Client: My target is a DUF1573 domain-containing protein from Bacteroidota, possibly just one domain of it.

Target: MKKIGILILFAFFVFQIQAQQKTTKKTTRVVLKFNETTFQYGNIYYGSEGTHAFKFVNAGSEPLLLSRPRSSCGCTVPTWPKAPILPGDSGTINVAYNTHILGEFNKTVTVHSNAPKPVVLHIHGKVVPRPKPMLPVKQTDKGGTPINK

Starting 74-residue minibinder: NILLHIIQLKIALQFYDSEEDQETIIEAVITQMKIQETQQKIEEAEGDEEERKRLEKELFELFSLYFKLLFKLA

Computed backbone of the complex, before any changes:
Amino acid sequence: MKKIGILILFAFFVFQIQAQQKTTKKTTRVVLKFNETTFQYGNIYYGSEGTHAFKFVNAGSEPLLLSRPRSSCGCTVPTWPKAPILPGDSGTINVAYNTHILGEFNKTVTVHSNAPKPVVLHIHGKVVPRPKPMLPVKQTDKGGTPINK
Amino acid sequence: NILLHIIQLKIALQFYDSEEDQETIIEAVITQMKIQETQQKIEEAEGDEEERKRLEKELFELFSLYFKLLFKLA
């Protein structure tokens, strides 16, 4: 079954090369347009949900097809649309930052597609320690000996 | 024609069940689209040798990527 799928891809590829030689082609127009490309988390607590959804629309005249987005270390893209997005339709790219890494962060997600150029999404913020839960534990470090009471 | 690429995508996906293979097929189809676009740009750049060289390098890289993706599916 897999060898049949590869043969279909290759046969169509060869056919496509030959067909290219015959005609003057109009430029294909696929437009991947995001409402925003930068998101500021502000200060977020250690261990919190570091998620955000970037909304986009296919503002072009032909179907938009996305490949797996690529992200910086510490950032993931758990969900994105795998089916073609028709002209005028919209979708979301969901991103997640690992909030077990303290401090300021500035990370990117690159969205590759059949549009002319990839789109780079940015997330910024700062992971801060939680103010509690605890009162200071009595510092009985010296009391590590089992004999003391 | 983008419709032909979408038809090819749908047909090829029927032969692969794993999410990883399906993502590889999607990337291969996108790469085919980029190859076609780059070939057209090379034809349109007739007379501009510097642009043709740049586009031919891009085309070679796209072909290399395409065959790597096919190899992953094998």

Where does the binder sit?

Consultant: Its three helices meet the target's hydrophobic N-terminal helix and the loops around target L65, R68, P84 and N114. All structures and effects on binding here are computed estimates, not measurements. Each candidate is built on the best design so far, the reference, and compared with it.

Client: Briefly: N1W+E27H and binding?

Consultant: Predicted to impair it severely. Binder N1 has no steady contact, while E27 forms a salt bridge with target R70. Losing that charge may matter, but the candidate has no reliable pose to inspect.

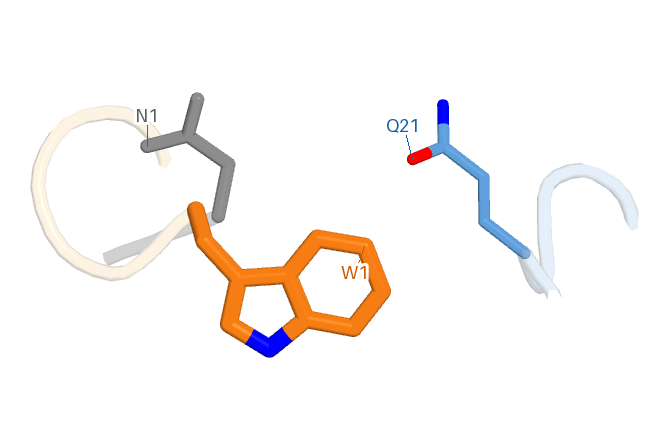
N1W near target Q21, with the old side chain gray, the new one orange and target residues blue. Throughout, dashed lines are the polar contacts of just the one model drawn; the description keeps to bonds found in a majority of the models.

Client: What is the net effect of L9M+Q39F?

Consultant: A predicted gain, making this the reference. Binder M9 keeps leucine's contact with target L65 and also reaches P84, while position 39 still only grazes target I17. Flexible methionine may fit the nonpolar patch better, though neither substitution is isolated.

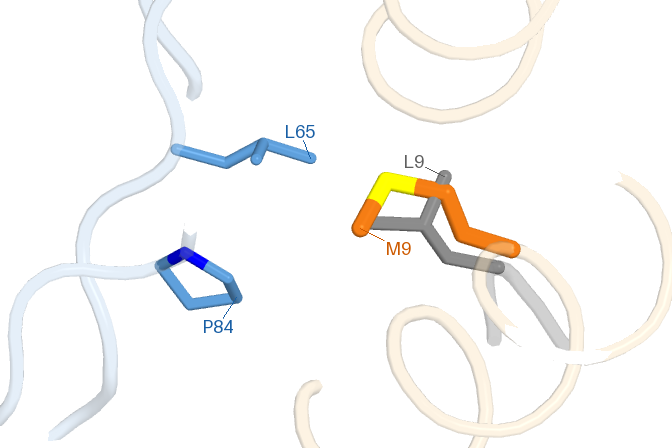
L9M with target L65 and P84.

Client: I need something at least as good as the reference. Does I26R+Q36M clear that bar?

Consultant: No, it is predicted to fall short. Binder position 26 leaves target L65 for K82, and M36 trades a hydrogen bond to target Q16 for packing against F13, Q16 and I17. Binder E23 also loses its salt bridge to target R68, although binder E20 gains one.

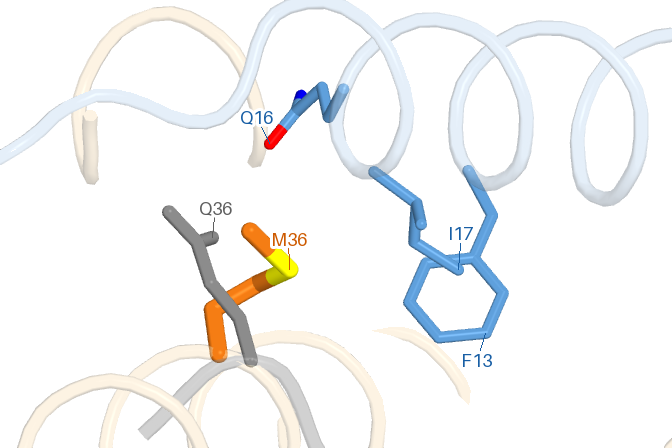
Q36M with target F13, Q16 and I17.

Client: True or false: I6M+Y16I+E19Q+L70V strengthens binding.

Consultant: False; predicted binding is far weaker, with no dependable pose. In the reference, binder Y16 hydrogen-bonds to target K2's backbone and E19 pairs with target K82; their replacements lack the necessary hydroxyl and charge. Binder I6 and L70 also supply packing, so blame cannot be assigned.

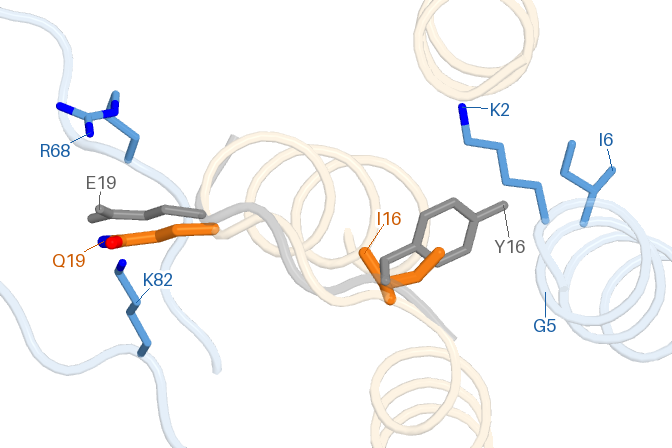
Y16I+E19Q laid onto the reference pose, near target K2, G5 and K82.

Client: Is I30P+K34M favourable or unfavourable?

Consultant: Strongly unfavourable in the prediction, which cannot place it confidently. Binder I30 nestles among target L65, L66, S67, S113 and N114, and K34 hydrogen-bonds to the target backbone at S113 and A115. Proline probably distorts the second helix, and methionine cannot donate those bonds.

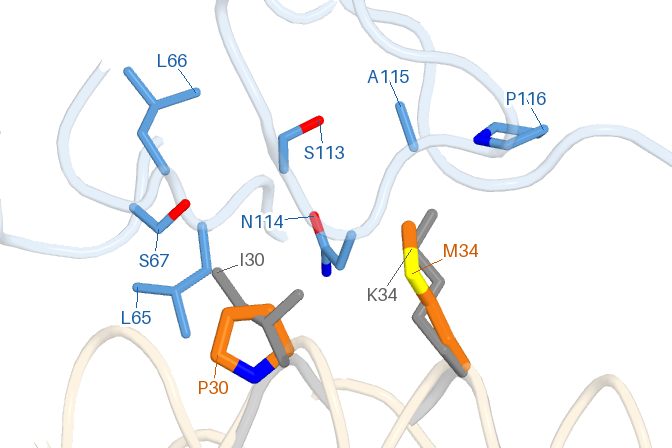
I30P+K34M laid onto the reference pose, near target L65, S113 and A115.

Client: Does Y16G+I26M+I30M+I35V outperform the reference?

Consultant: No, it is expected to underperform badly, and no clear pose emerges. Glycine removes the ring lying against target K2 and G5, while the three replaced isoleucines cover target L65 or F13. Several packing losses may add up.

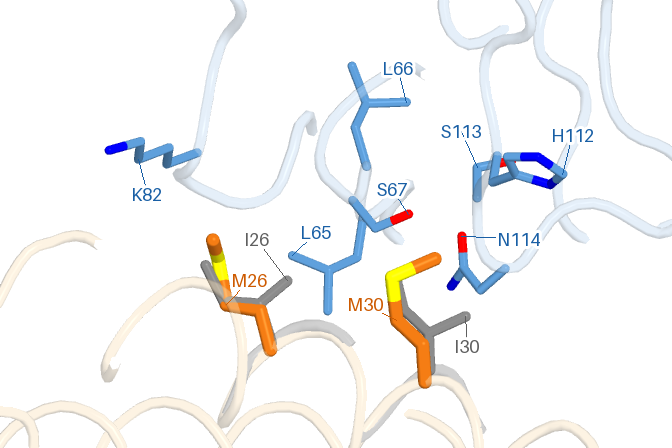
I26M+I30M laid onto the reference pose, near target L65, S67 and N114.

Client: Briefly: M9L+Y16P+F39E+E44S and binding?

Consultant: A large predicted loss, without a trustworthy pose. Leucine merely restores the starting residue, and binder positions 39 and 44 hardly reach the target. That casts suspicion on Y16P, which removes the hydroxyl bonded to target K2 and constrains the binder's loop.

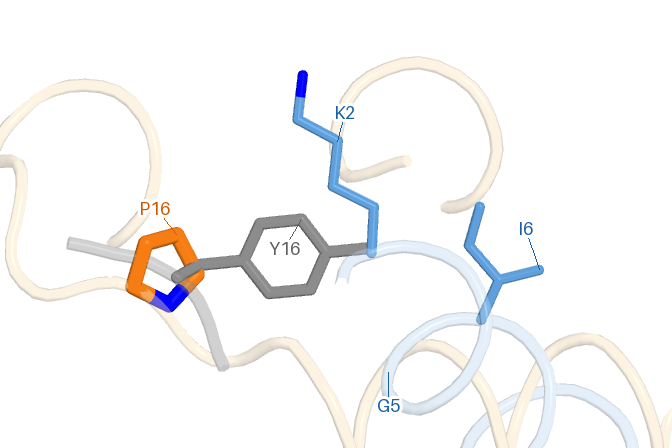
Y16P laid onto the reference pose, near target K2, G5 and I6.

Client: What is the net effect of I2F+I6Y+Q8E+K34Q?

Consultant: A computed gain, and all four carry forward. Binder F2 covers target P63, L65 and P84, where isoleucine meets E62 and P63, and Y6 stays against target P84. Aromatic rings plausibly suit these prolines, though the credit cannot be divided. Binder E8 loses glutamine's hydrogen bonds but still rests on target L9 and F12, while Q34 preserves the bonds to target S113 and A115.

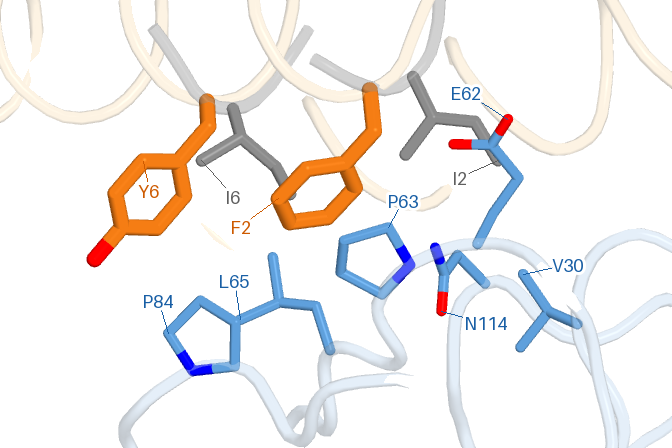
I2F+I6Y with target P63, L65 and P84.

Client: Does D21Y+I30V+Q34L+F39Y at least match this reference?

Consultant: No, predicted binding falls far short. Binder Y21 reduces the salt bridge with target K2 to a hydrogen bond and packing. The smaller V30 loses target L66, S67 and S113, L34 packs against the target loop without hydrogen-bonding, and Y39 only brushes target Q20. Added packing apparently cannot repay these losses.

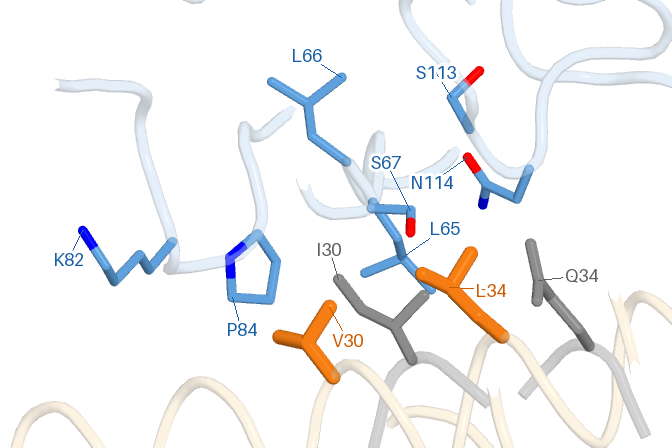
I30V+Q34L with target L65, S67, P84 and S113.

Client: True or false: E23D+Q40E strengthens binding.

Consultant: True, as modelled, so this becomes the reference. The shorter binder D23 keeps the salt bridge with target R68, and binder E19 now also packs against that arginine. Position 40 goes from skimming target T23 and R29 to no steady contact. The contacts don't clearly explain the gain.

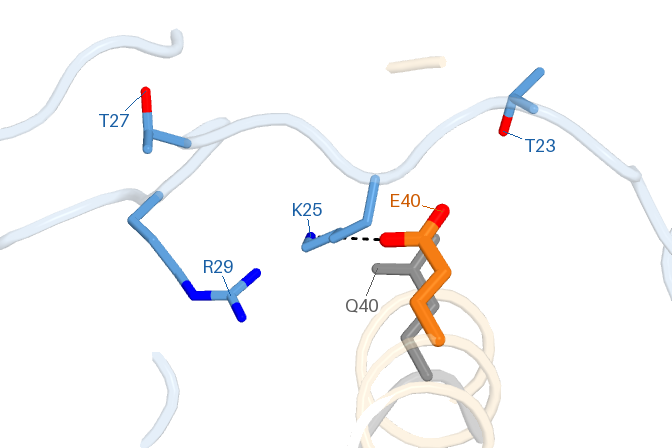
Q40E with target T23, K25 and R29.

Client: Is M33D+Q34M favourable or unfavourable?

Consultant: Very unfavourable for predicted binding. Binder D33 stays against target N114, adding a hydrogen bond to it and a salt bridge to target R29, but M34 loses the bonds to target S113 and A115. That loss, or the cost of partly burying aspartate, may outweigh the gains.

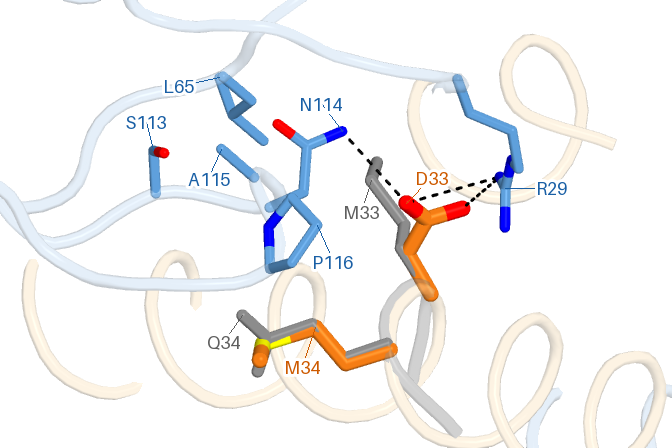
M33D+Q34M with target R29, S113, N114 and A115.

Client: Does L3Y+I26R outperform the reference?

Consultant: No, they are predicted to perform alike, so the reference stays. Binder Y3 scarcely reaches the target. R26 keeps contact with target S67, adding packing on W80 and K82 and hydrogen bonds to the L66 and K82 backbones, without evident benefit. This hints that Q36M contributes to the earlier I26R+Q36M loss, though the backgrounds differ.

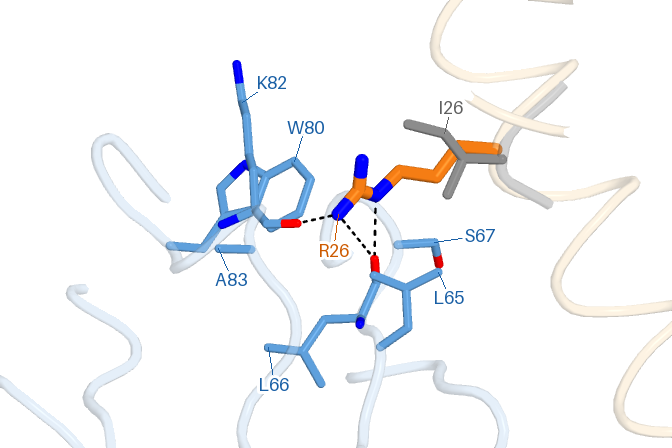
I26R with target L66, S67, W80 and K82.

Client: Briefly: Q32K+E37R and binding?

Consultant: Essentially no predicted effect, and neither is kept. Binder K32 exchanges a hydrogen bond to target L9's backbone for packing on target F13. R37 replaces a salt bridge to target R29 with a like-charge encounter, suggesting that bridge is dispensable.

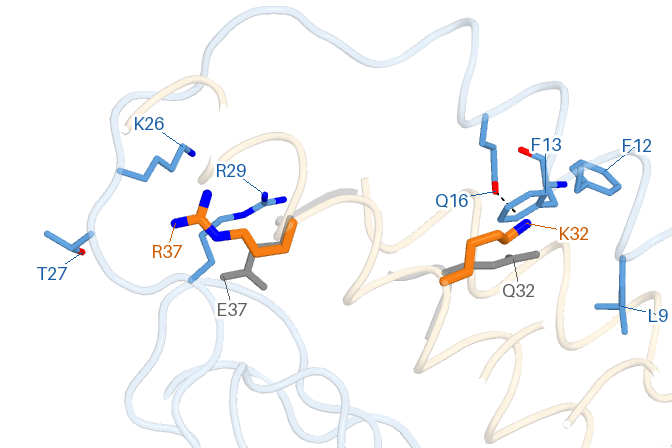
Q32K+E37R with target L9, F13, Q16 and R29.

Client: What is the net effect of E37Q+L73E?

Consultant: No appreciable change is expected, so the reference stands. Binder Q37 swaps the bridge to target R29 for a hydrogen bond to target N114's backbone, while E73 largely lets go of target I6. Those contacts may be minor, or the changes may cancel.

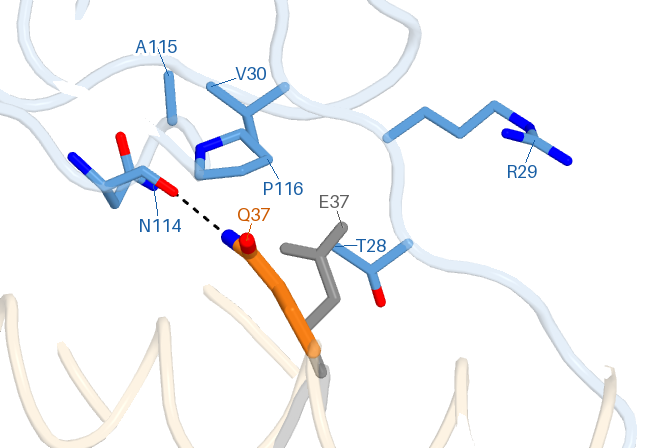
E37Q with target R29 and N114.

Client: Is E44L+Y66G at least as good as the reference?

Consultant: Yes, predicted binding roughly matches, though the reference is retained. Binder L44 still touches target K25 but cannot pair with R29. G66 gives up a hydrogen bond to target L9 and most contact with F13; new packing of binder Q32 on target F13 and Q16 may compensate.

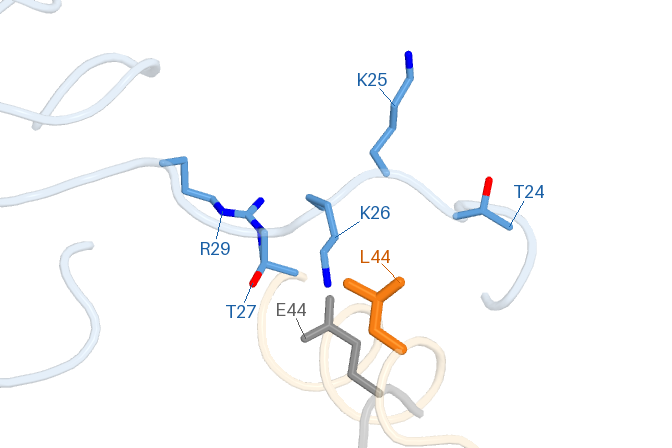
E44L with target K25 and R29.

Client: True or false: Y16Q+V29L strengthens binding.

Consultant: False; computed binding is much weaker. Binder Q16 loses tyrosine's hold on target K2 and G5, and binder A12, I25 and Q32 lose contacts with target L9. Position 29 has little contact either way, so the missing tyrosine is the likelier cause, although a bulkier L29 could shift the helices.

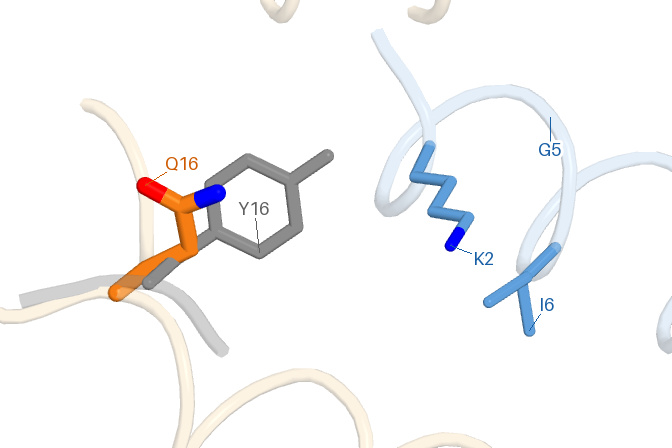
Y16Q with target K2, G5 and I6.

Client: Which design comes out best overall?

Consultant: The one carrying I2F+I6Y+Q8E+L9M+E23D+K34Q+Q39F+Q40E. It is predicted to bind far better than the start, with a confidently modelled interface.

Final design: NFLLHYIEMKIALQFYDSEEDQDTIIEAVITQMQIQETFEKIEEAEGDEEERKRLEKELFELFSLYFKLLFKLA

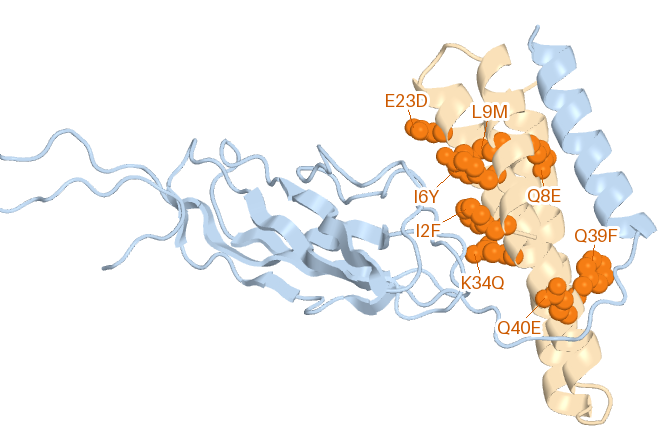
The final complex, with the target pale blue, the binder pale orange and substituted side chains as orange spheres.

Client: What does this target want from a binder?

Consultant: The predictions favour nonpolar packing held in place by hydrogen bonds to the target's backbone. Keep binder Y16 against target K2 and G5, I30 among the target loops at L65 and S113, and a donor such as glutamine or lysine at 34 for target S113 and A115. Every candidate that replaces Y16 or I30, or makes 34 nonpolar, fares far worse, though always alongside other substitutions.

They also favour aromatics at binder 2 and 6 and methionine at 9 around target P63, L65 and P84, with hydrophobic binder F15, I35, F63 and L70 along the target's helix. Acids at binder 19, 21, 23 and 27 complement target K2, R68 and R70.

Avoid proline within the second helix, and don't assume extra contacts mean stronger predicted binding. Binder positions 37, 44, 66 and 73 look more forgiving, at least in the combinations tried.